Nanobody mutations against a transglycosylase SLT domain protein

The starting design was a nanobody (VHH) that sat against a mostly helical surface of a transglycosylase SLT domain protein from Gammaproteobacteria, using CDR2, CDR3 and part of its framework. All structures and binding effects described here were computed, and only experiments could confirm them.

Target sequence (possibly a single domain of the protein): MFYASTTFFKDCFNNAARDYQLDANLLLAIAYRESAFKPNAINYVSPSSYAIGLMQIHSQNFNELARFGITDQQLREESCLNVYTCAYYLAKFR

Starting nanobody: QVQLVESGGGLVQAGGSLRLSCAASGFTISDYYNAWYRQAPGKQRELVAAIFSSGSTKYADFVKGRFTISRGNAKNTVYLQMNSLSVEDTAVYYCATLVFGLRVGISLYWGQGTQVTVSS

Modelled complex:
Amino acid sequence: MFYASTTFFKDCFNNAARDYQLDANLLLAIAYRESAFKPNAINYVSPSSYAIGLMQIHSQNFNELARFGITDQQLREESCLNVYTCAYYLAKFR
Amino acid sequence: QVQLVESGGGLVQAGGSLRLSCAASGFTISDYYNAWYRQAPGKQRELVAAIFSSGSTKYADFVKGRFTISRGNAKNTVYLQMNSLSVEDTAVYYCATLVFGLRVGISLYWGQGTQVTVSS
């Protein structure tokens, strides 16, 4: 299931899926469900509980990701990093 | 054990060219996502260019065809060829590598940066 907007990020989805041995269509489905492919999406539950970007990475993960050198600003601004981060968590928990 | 060392920066006249190098050790550069970022004084660090493990590339809109990211696998090095430089390109340039995998997790490693200064 592809939408016209998925072409903006195709390399991000294809490479992250390849690199984490996931189905690229799973990553696309998550992006559609979570943000409708809007890379600047932010959804707040509270001031300290929110999700950002194309894959809606939740703020509860930000301290861990910062220790890995990945900042919340990057997750907001860099869609490929947002996709790779989602792929990492999917691979970690399967 | 992972290290990234940038070189190739310097002072260059507007319209000129520079080639930045990022030598990697402790891992094989072509296995991962590699990127160049830049940071001008008083500004936030921003993505310039990226190359995926597959070899495909992406560029920030401001690059407008002037820069090319590539890698030399024999030298375990990522390059940024910068042409048609303007004063707005003045910044510290950093290379970064996203190291990933089922056993290694996810980590973004940074080099120390190399200064690029474009004079009018």
């Amino acid at each position: 299931m592809f939408y016209a907007s998925t072409t903006f990020f195709k390399d991000c989805f294809n490479n992250a899926a390849r690199d984490y041995q996931l189905d690229a269509n799973l990553l696309l489905a998550i992006a559609y469900r979570e943000s409708a492919f809007k890379p600047n999406a932010i959804n707040y539950v509270s001031p300290s509980s929110y999700a950002i970007g194309l894959m809606q990475i939740h703020s509860q993960n930000f301290n861990e990701l910062a220790r890995f050198g990945i900042t919340d600003q990057q997750l907001r601004e860099e869609s490929c990093l947002n996709v790779y981060t989602c792929a990492y968590y999917l691979a970690k928990f399967r | 054990q992972v290290q990234l060392v940038e070189s190739g920066g310097g002072l260059v006249q507007a319209g000129g060219s520079l080639r930045l190098s990022c030598a990697a050790s402790g891992f094989t550069i072509s296995d991962y996502y590699n990127a160049w970022y830049r940071q001008a004084p008083g500004k936030q660090r921003e993505l310039v260019a990226a190359i995926f493990s597959s070899g495909s590339t992406k560029y920030a809109d401001f690059v407008k065809g002037r820069f090319t990211i590539s890698r030399g696998n024999a030298k375990n090095t990522v390059y940024l060829q910068m042409n048609s430089l303007s004063v707005e390109d003045t910044a510290v340039y950093y290379c970064a590598t996203l190291v990933f995998g089922l056993r290694v997790g996810i980590s973004l490693y940074w080099g120390q940066g190399t200064q690029v200064t474009v004079s009018s």

Residues are numbered sequentially along each chain, not by an antibody scheme. In CDR2, binder F52 and K58 lay against target C12 and C80, while binder S53, S54 and S56 formed hydrogen bonds with target N15 or D19. CDR3 met a largely hydrophobic patch that included target F68, I70, L81, Y84 and Y88. From the framework, binder Y37 and Q44 hydrogen-bonded to target E78 and Q73, respectively. Each mutant was made from the working design, meaning the best nanobody so far, and compared with it.

Mutant 1. L98Y replaced a CDR3 leucine that rested against target L81 and Y84. The mutation was predicted to diminish binding sharply, and leucine stayed. No reliable pose emerged for the mutant. Tyrosine is longer than leucine and ends in a polar hydroxyl, so it may have been a poor fit for this hydrophobic contact.

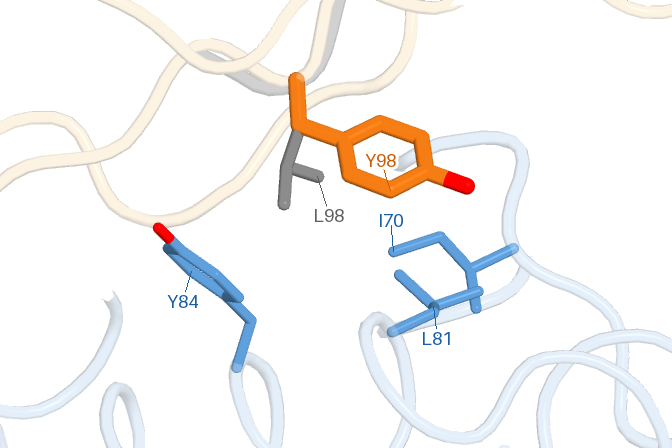
L98Y beside target I70, L81 and Y84, with the old side chain in gray, the new one in orange and target residues in blue. These views use one predicted model apiece and draw its polar contacts as dashes; the description keeps to bonds found in a majority of the models.

Mutant 2. S54Y changed a CDR2 serine that hydrogen-bonded to target N15. The mutant came out far behind in the prediction and was set aside. Its position on the target was uncertain, but a ring in place of a short hydroxyl side chain could have both broken the bond and crowded the target helix.

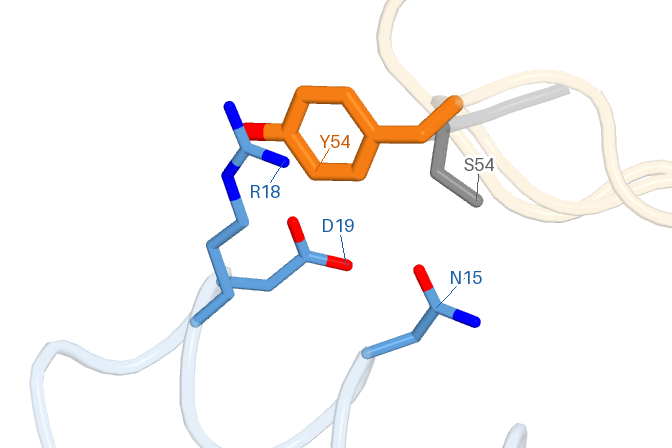
S54Y with target N15, R18 and D19.

Mutant 3. K58M removed the charge from a CDR2 side chain lying against target C12 and C80. Predicted affinity increased, and K58M entered the working design. The methionine touched target C80 but no longer C12. Since it added no contact, the benefit may have come from having a neutral side chain of similar reach against a nonpolar surface.

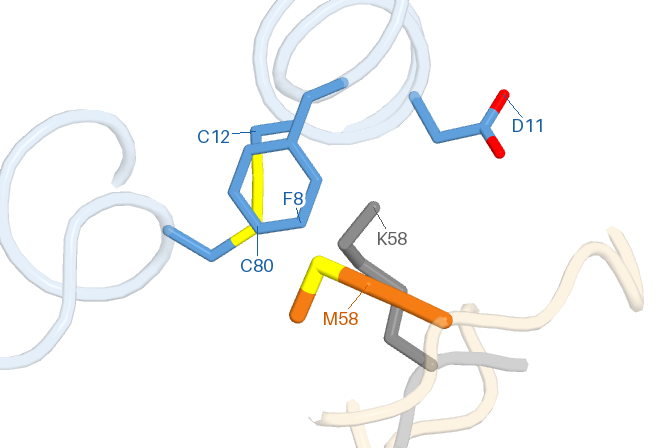
K58M with target F8, D11, C12 and C80.

Mutant 4. L108M altered a CDR3 residue whose backbone hydrogen-bonded to the backbone of target F68. The mutation was computed to be favorable and was carried forward. Methionine preserved that bond and also made contact with target G69 and L81. Its flexible, unbranched chain probably reached surface that the branched leucine could not.

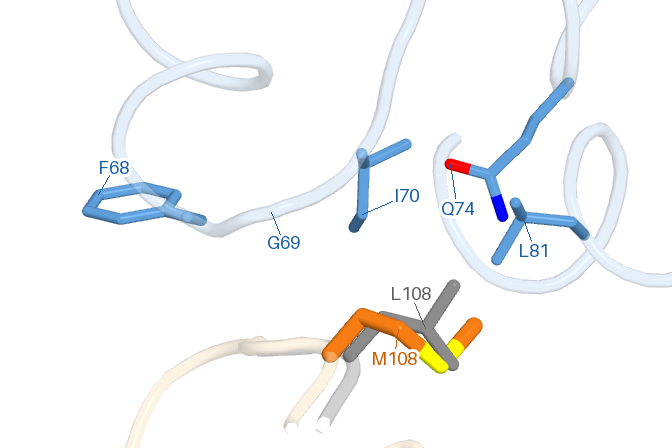
L108M with target F68, G69, I70, Q74 and L81.

Mutant 5. S53Y replaced a CDR2 serine that, in the working design, formed hydrogen bonds with target R18 and D19. Predicted affinity decreased steeply, so serine was retained. The mutant could not be placed with confidence. There may have been too little room for an aromatic ring so close to these charged residues.

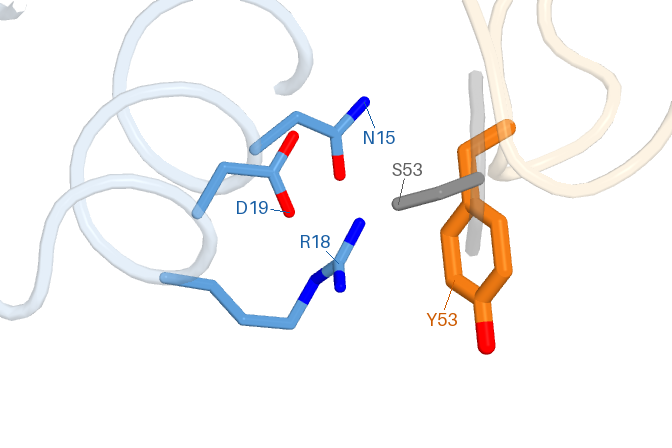
S53Y with target N15, R18 and D19.

Mutant 6. Y33R exchanged a CDR1 tyrosine that only grazed target C80 and Y84. The mutation was computed to be highly unfavorable and was dropped. No dependable complex was obtained, and the tyrosine's light contacts do not explain so large a loss. Its ring may have supported the neighboring binder loops, or a positive charge may have been unwelcome at this nonpolar spot.

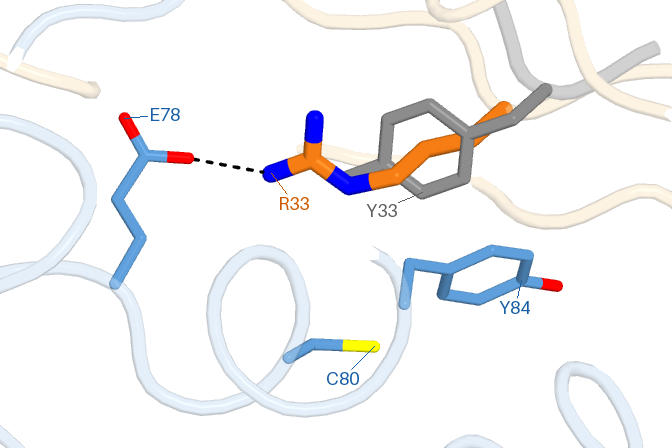
Y33R with target E78, C80 and Y84.

Mutant 7. F52S put a small polar residue in place of a CDR2 phenylalanine that touched target D11, C12, N15, C80 and Y84. It was predicted to boost binding greatly and joined the working design. The serine hydrogen-bonded to target D11 and lay against target F8. Elsewhere, binder Y33 settled onto target F8 and C80, and binder L47 reached target F2, while binder S53 lost its bonds to target R18 and D19 and binder M58 left target C80. These shifts suggest that the bulky ring, despite its many contacts, had kept the surrounding surfaces from fitting together more closely.

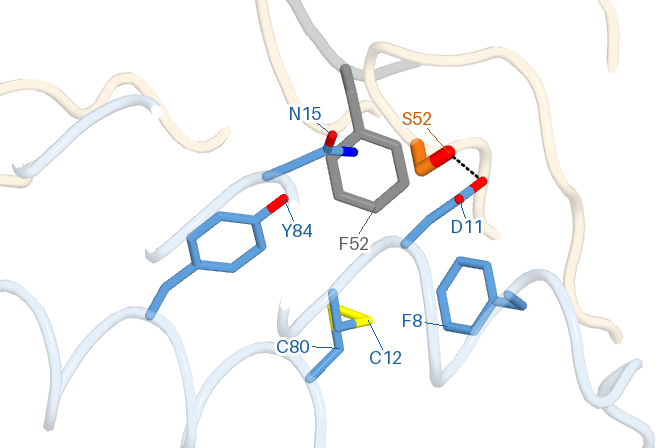
F52S with target F8, D11, C12, N15, C80 and Y84.

Mutant 8. F100D introduced a negative charge where a CDR3 phenylalanine leaned on target D19, Y20 and Y84. The mutant came out ahead in the prediction and became the working design. Aspartate kept the same neighbors, which put it close to the like charge of target D19, and binder S53 regained its hydrogen bond to target R18. The local contacts do not explain the gain, since adjacent acids normally repel. The smaller side chain may have let the loops seat better.

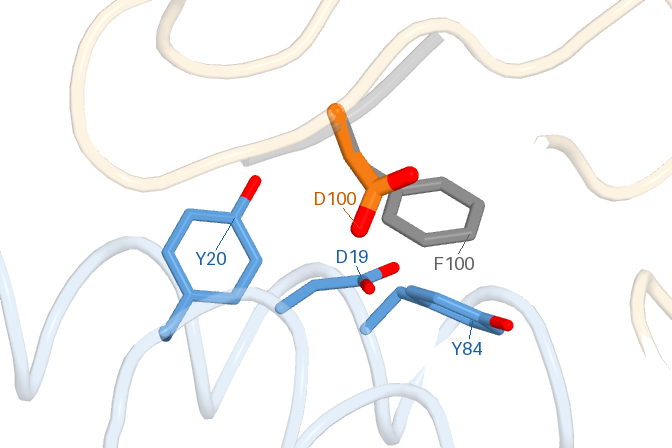
F100D with target D19, Y20 and Y84.

Mutant 9. L102F enlarged a CDR3 leucine that touched target Y20 and Q21 and shared a backbone hydrogen bond with target D19. Predicted affinity was essentially unchanged, and the working design kept leucine. Phenylalanine held all of those interactions and extended to target A91. The backbone bond, which either residue can make, perhaps mattered more here than additional hydrophobic surface.

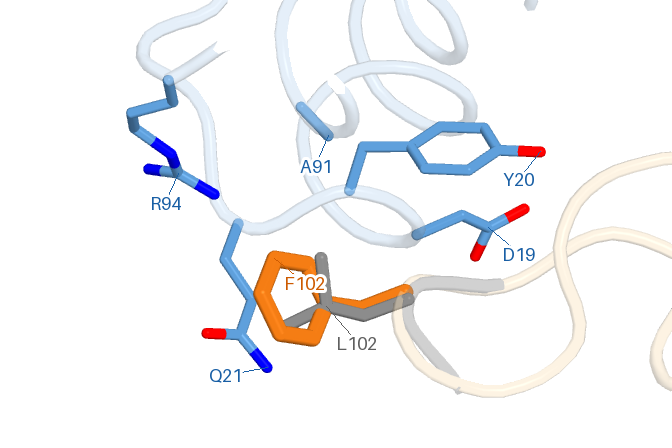
L102F with target D19, Y20, Q21, A91 and R94.

Mutant 10. S53D placed an acid at the CDR2 serine, which by then hydrogen-bonded to target N15 and R18. The mutation was predicted to diminish binding severely and was not kept. The mutant had no well-defined pose. Aspartate could in principle pair with target R18, but target D19 and binder D100 may have repelled it. Together with S53Y, the result suggests a need for a small, neutral side chain.

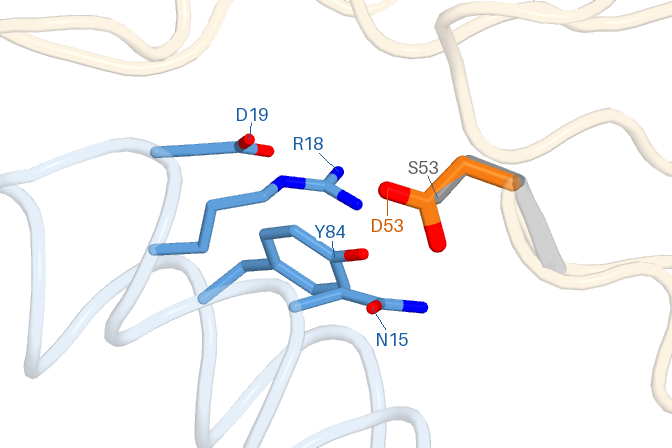
S53D laid onto the earlier design's pose, with target N15, R18, D19 and Y84.

Mutant 11. Y33W put a larger aromatic ring at the CDR1 tyrosine, now resting on target F8 and C80. This mutant came out a long way behind in the prediction, and tyrosine stayed. How it would sit on the target remained unresolved. Aromatic character alone was apparently not enough, possibly because the wider indole did not fit the space that tyrosine occupied.

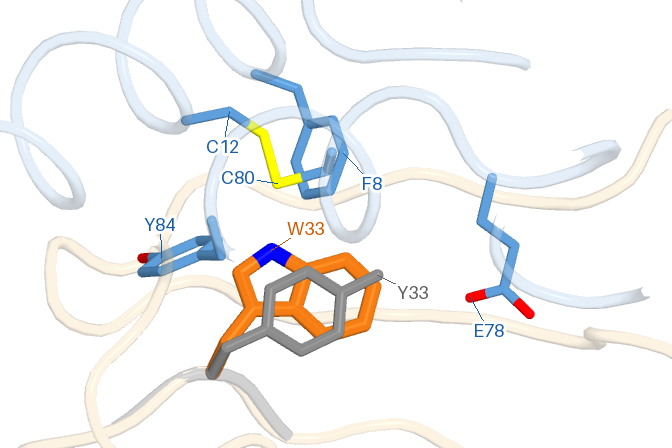
Y33W laid onto the earlier design's pose, with target F8, C12, E78, C80 and Y84.

Mutant 12. I106Y changed a CDR3 isoleucine nestled among target F68, I70, Y84 and Y88. The mutation was computed to be strongly unfavorable and was discarded. No trustworthy pose was found. Isoleucine probably filled this hydrophobic hollow already, leaving little space for a long, rigid ring and its hydroxyl.

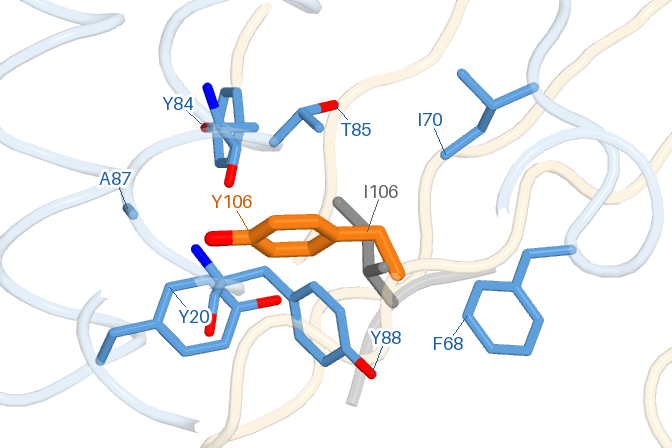
I106Y laid onto the earlier design's pose, with target residues including F68, I70, Y84 and Y88.

Mutant 13. G105I added a branched side chain to a CDR3 glycine whose backbone hydrogen-bonded to target Y20. Predicted affinity decreased greatly, and glycine was kept. The bond to target Y20 survived, but hydrogen bonds were lost between binder R45 and target Q73, binder S53 and target R18, and binder S54 and target N15. Glycine allows backbone shapes that other residues resist, so isoleucine may have strained the loop and shifted the whole nanobody.

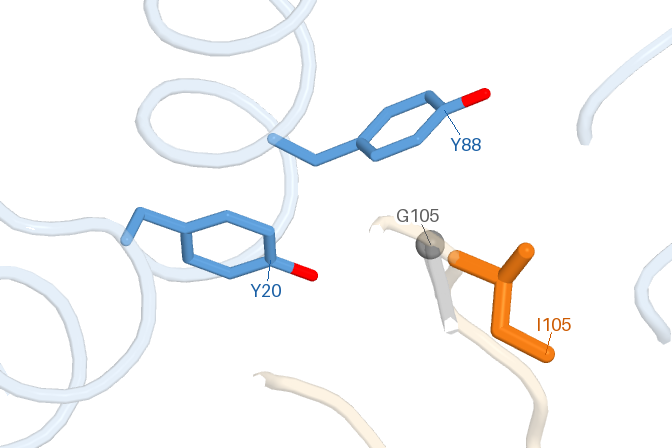
G105I with target Y20 and Y88.

Mutant 14. G105W placed a large aromatic residue at the same glycine, the backbone partner of target Y20. The mutation was predicted to diminish binding by a wide margin, leaving the working design unchanged. Tryptophan lost the hydrogen bond and only brushed target Y20 and Y88. Binder R103 took over from binder L102 against target Q21, binder S107 bonded to the backbone of target F68, and binder M58 lost touch with target F9. As with isoleucine, the loop seemed unable to accept a bulky residue without disturbing distant contacts.

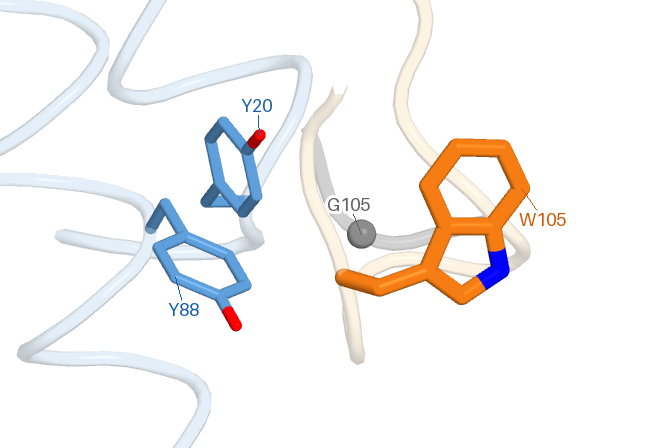
G105W with target Y20 and Y88.

Mutant 15. Y33K substituted a flexible, positively charged side chain for the CDR1 ring that lay on target F8 and C80. The mutant came out far behind in the prediction and was not carried forward. Its placement was too uncertain to show new contacts. Lysine, like arginine, probably could not reproduce the ring's packing, and burying its charge would be costly.

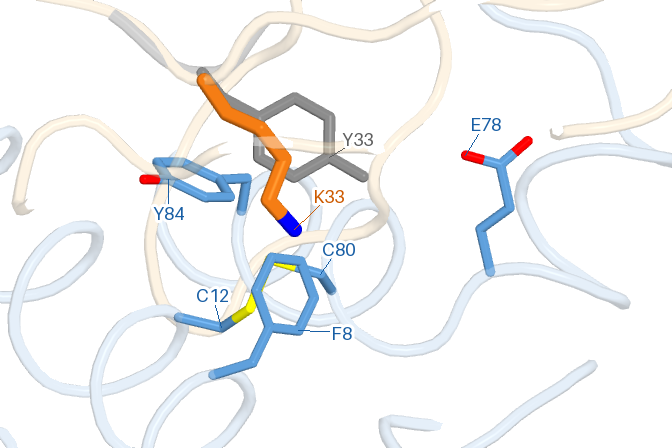
Y33K laid onto the earlier design's pose, with target F8, C12, E78, C80 and Y84.

Mutant 16. A50L lengthened a CDR2 alanine in contact with target F8. A large decrease in predicted affinity followed, so alanine remained. No convincing bound arrangement was found. Although leucine often pairs well with phenylalanine, the gap here may have had room for little more than a methyl group.

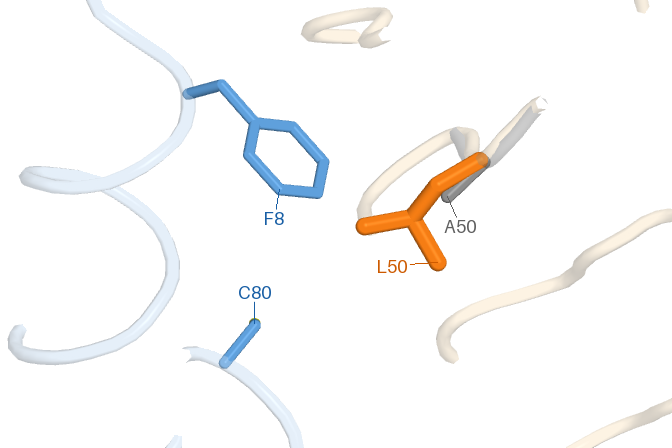
A50L laid onto the earlier design's pose, with target F8 and C80.

Mutant 17. Y33I put a branched aliphatic residue at the CDR1 tyrosine that contacted target F8 and C80. The mutation was computed to be very unfavorable, and tyrosine was again retained. The mutant could not be positioned reliably. Because isoleucine and tryptophan are uncharged, charge alone cannot account for the losses at this position, and the particular size and shape of tyrosine probably mattered.

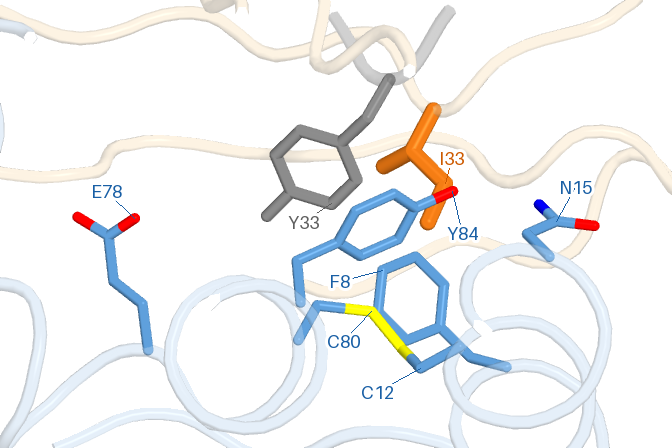
Y33I with target F8, C12, N15, E78, C80 and Y84.

The best design overall combined F52S, K58M, F100D and L108M. It came out far ahead of the starting nanobody in the prediction, and its interface was modelled with confidence.

Final nanobody: QVQLVESGGGLVQAGGSLRLSCAASGFTISDYYNAWYRQAPGKQRELVAAISSSGSTMYADFVKGRFTISRGNAKNTVYLQMNSLSVEDTAVYYCATLVDGLRVGISMYWGQGTQVTVSS

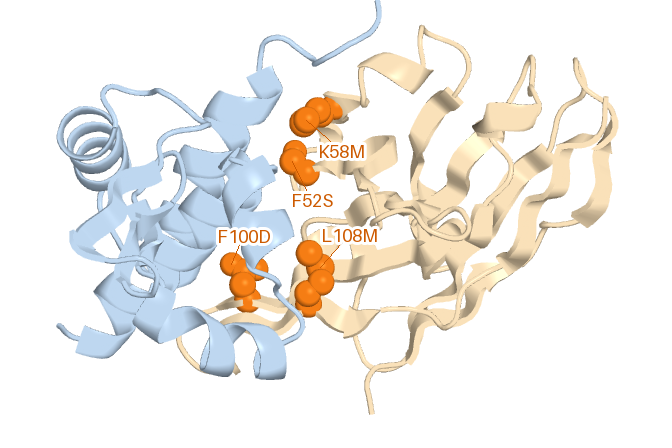
The final complex, with the target in pale blue, the binder in pale orange and the side chains that differ from the start as orange spheres.

Along the target helix bearing D11, N15 and R18, the predictions favored small, neutral hydrogen-bonding side chains, supplied by serines at binder positions 52, 53, 54 and 56. The neighboring target F8 was covered by binder Y33, A50 and M58. Tyrosine was preferred over every alternative tried at 33, alanine over leucine at 50, and methionine over lysine at 58.

On the hydrophobic patch formed by target F68, I70, L81, Y84 and Y88, the predictions favored medium-sized nonpolar side chains: binder L98, I106 and M108. Around target D19 and Y20, the hydrogen bonds came from the backbone of binder G101, L102 and G105. Binder position 102 accepted leucine or phenylalanine, and position 100 did better with aspartate than phenylalanine, though nothing showed that the charge itself helped. Binder Y37, Q44, R45, L47, Y59 and W110 also contacted the target but were not varied.

The main thing to avoid, according to the predictions, was added bulk at binder positions 50, 53, 54, 98, 105 and 106, along with an acid at 53 or the loss of tyrosine at 33. The largest predicted gain came from trading a ring for serine at 52, which suggests that this target rewards a close fit more than large side chains.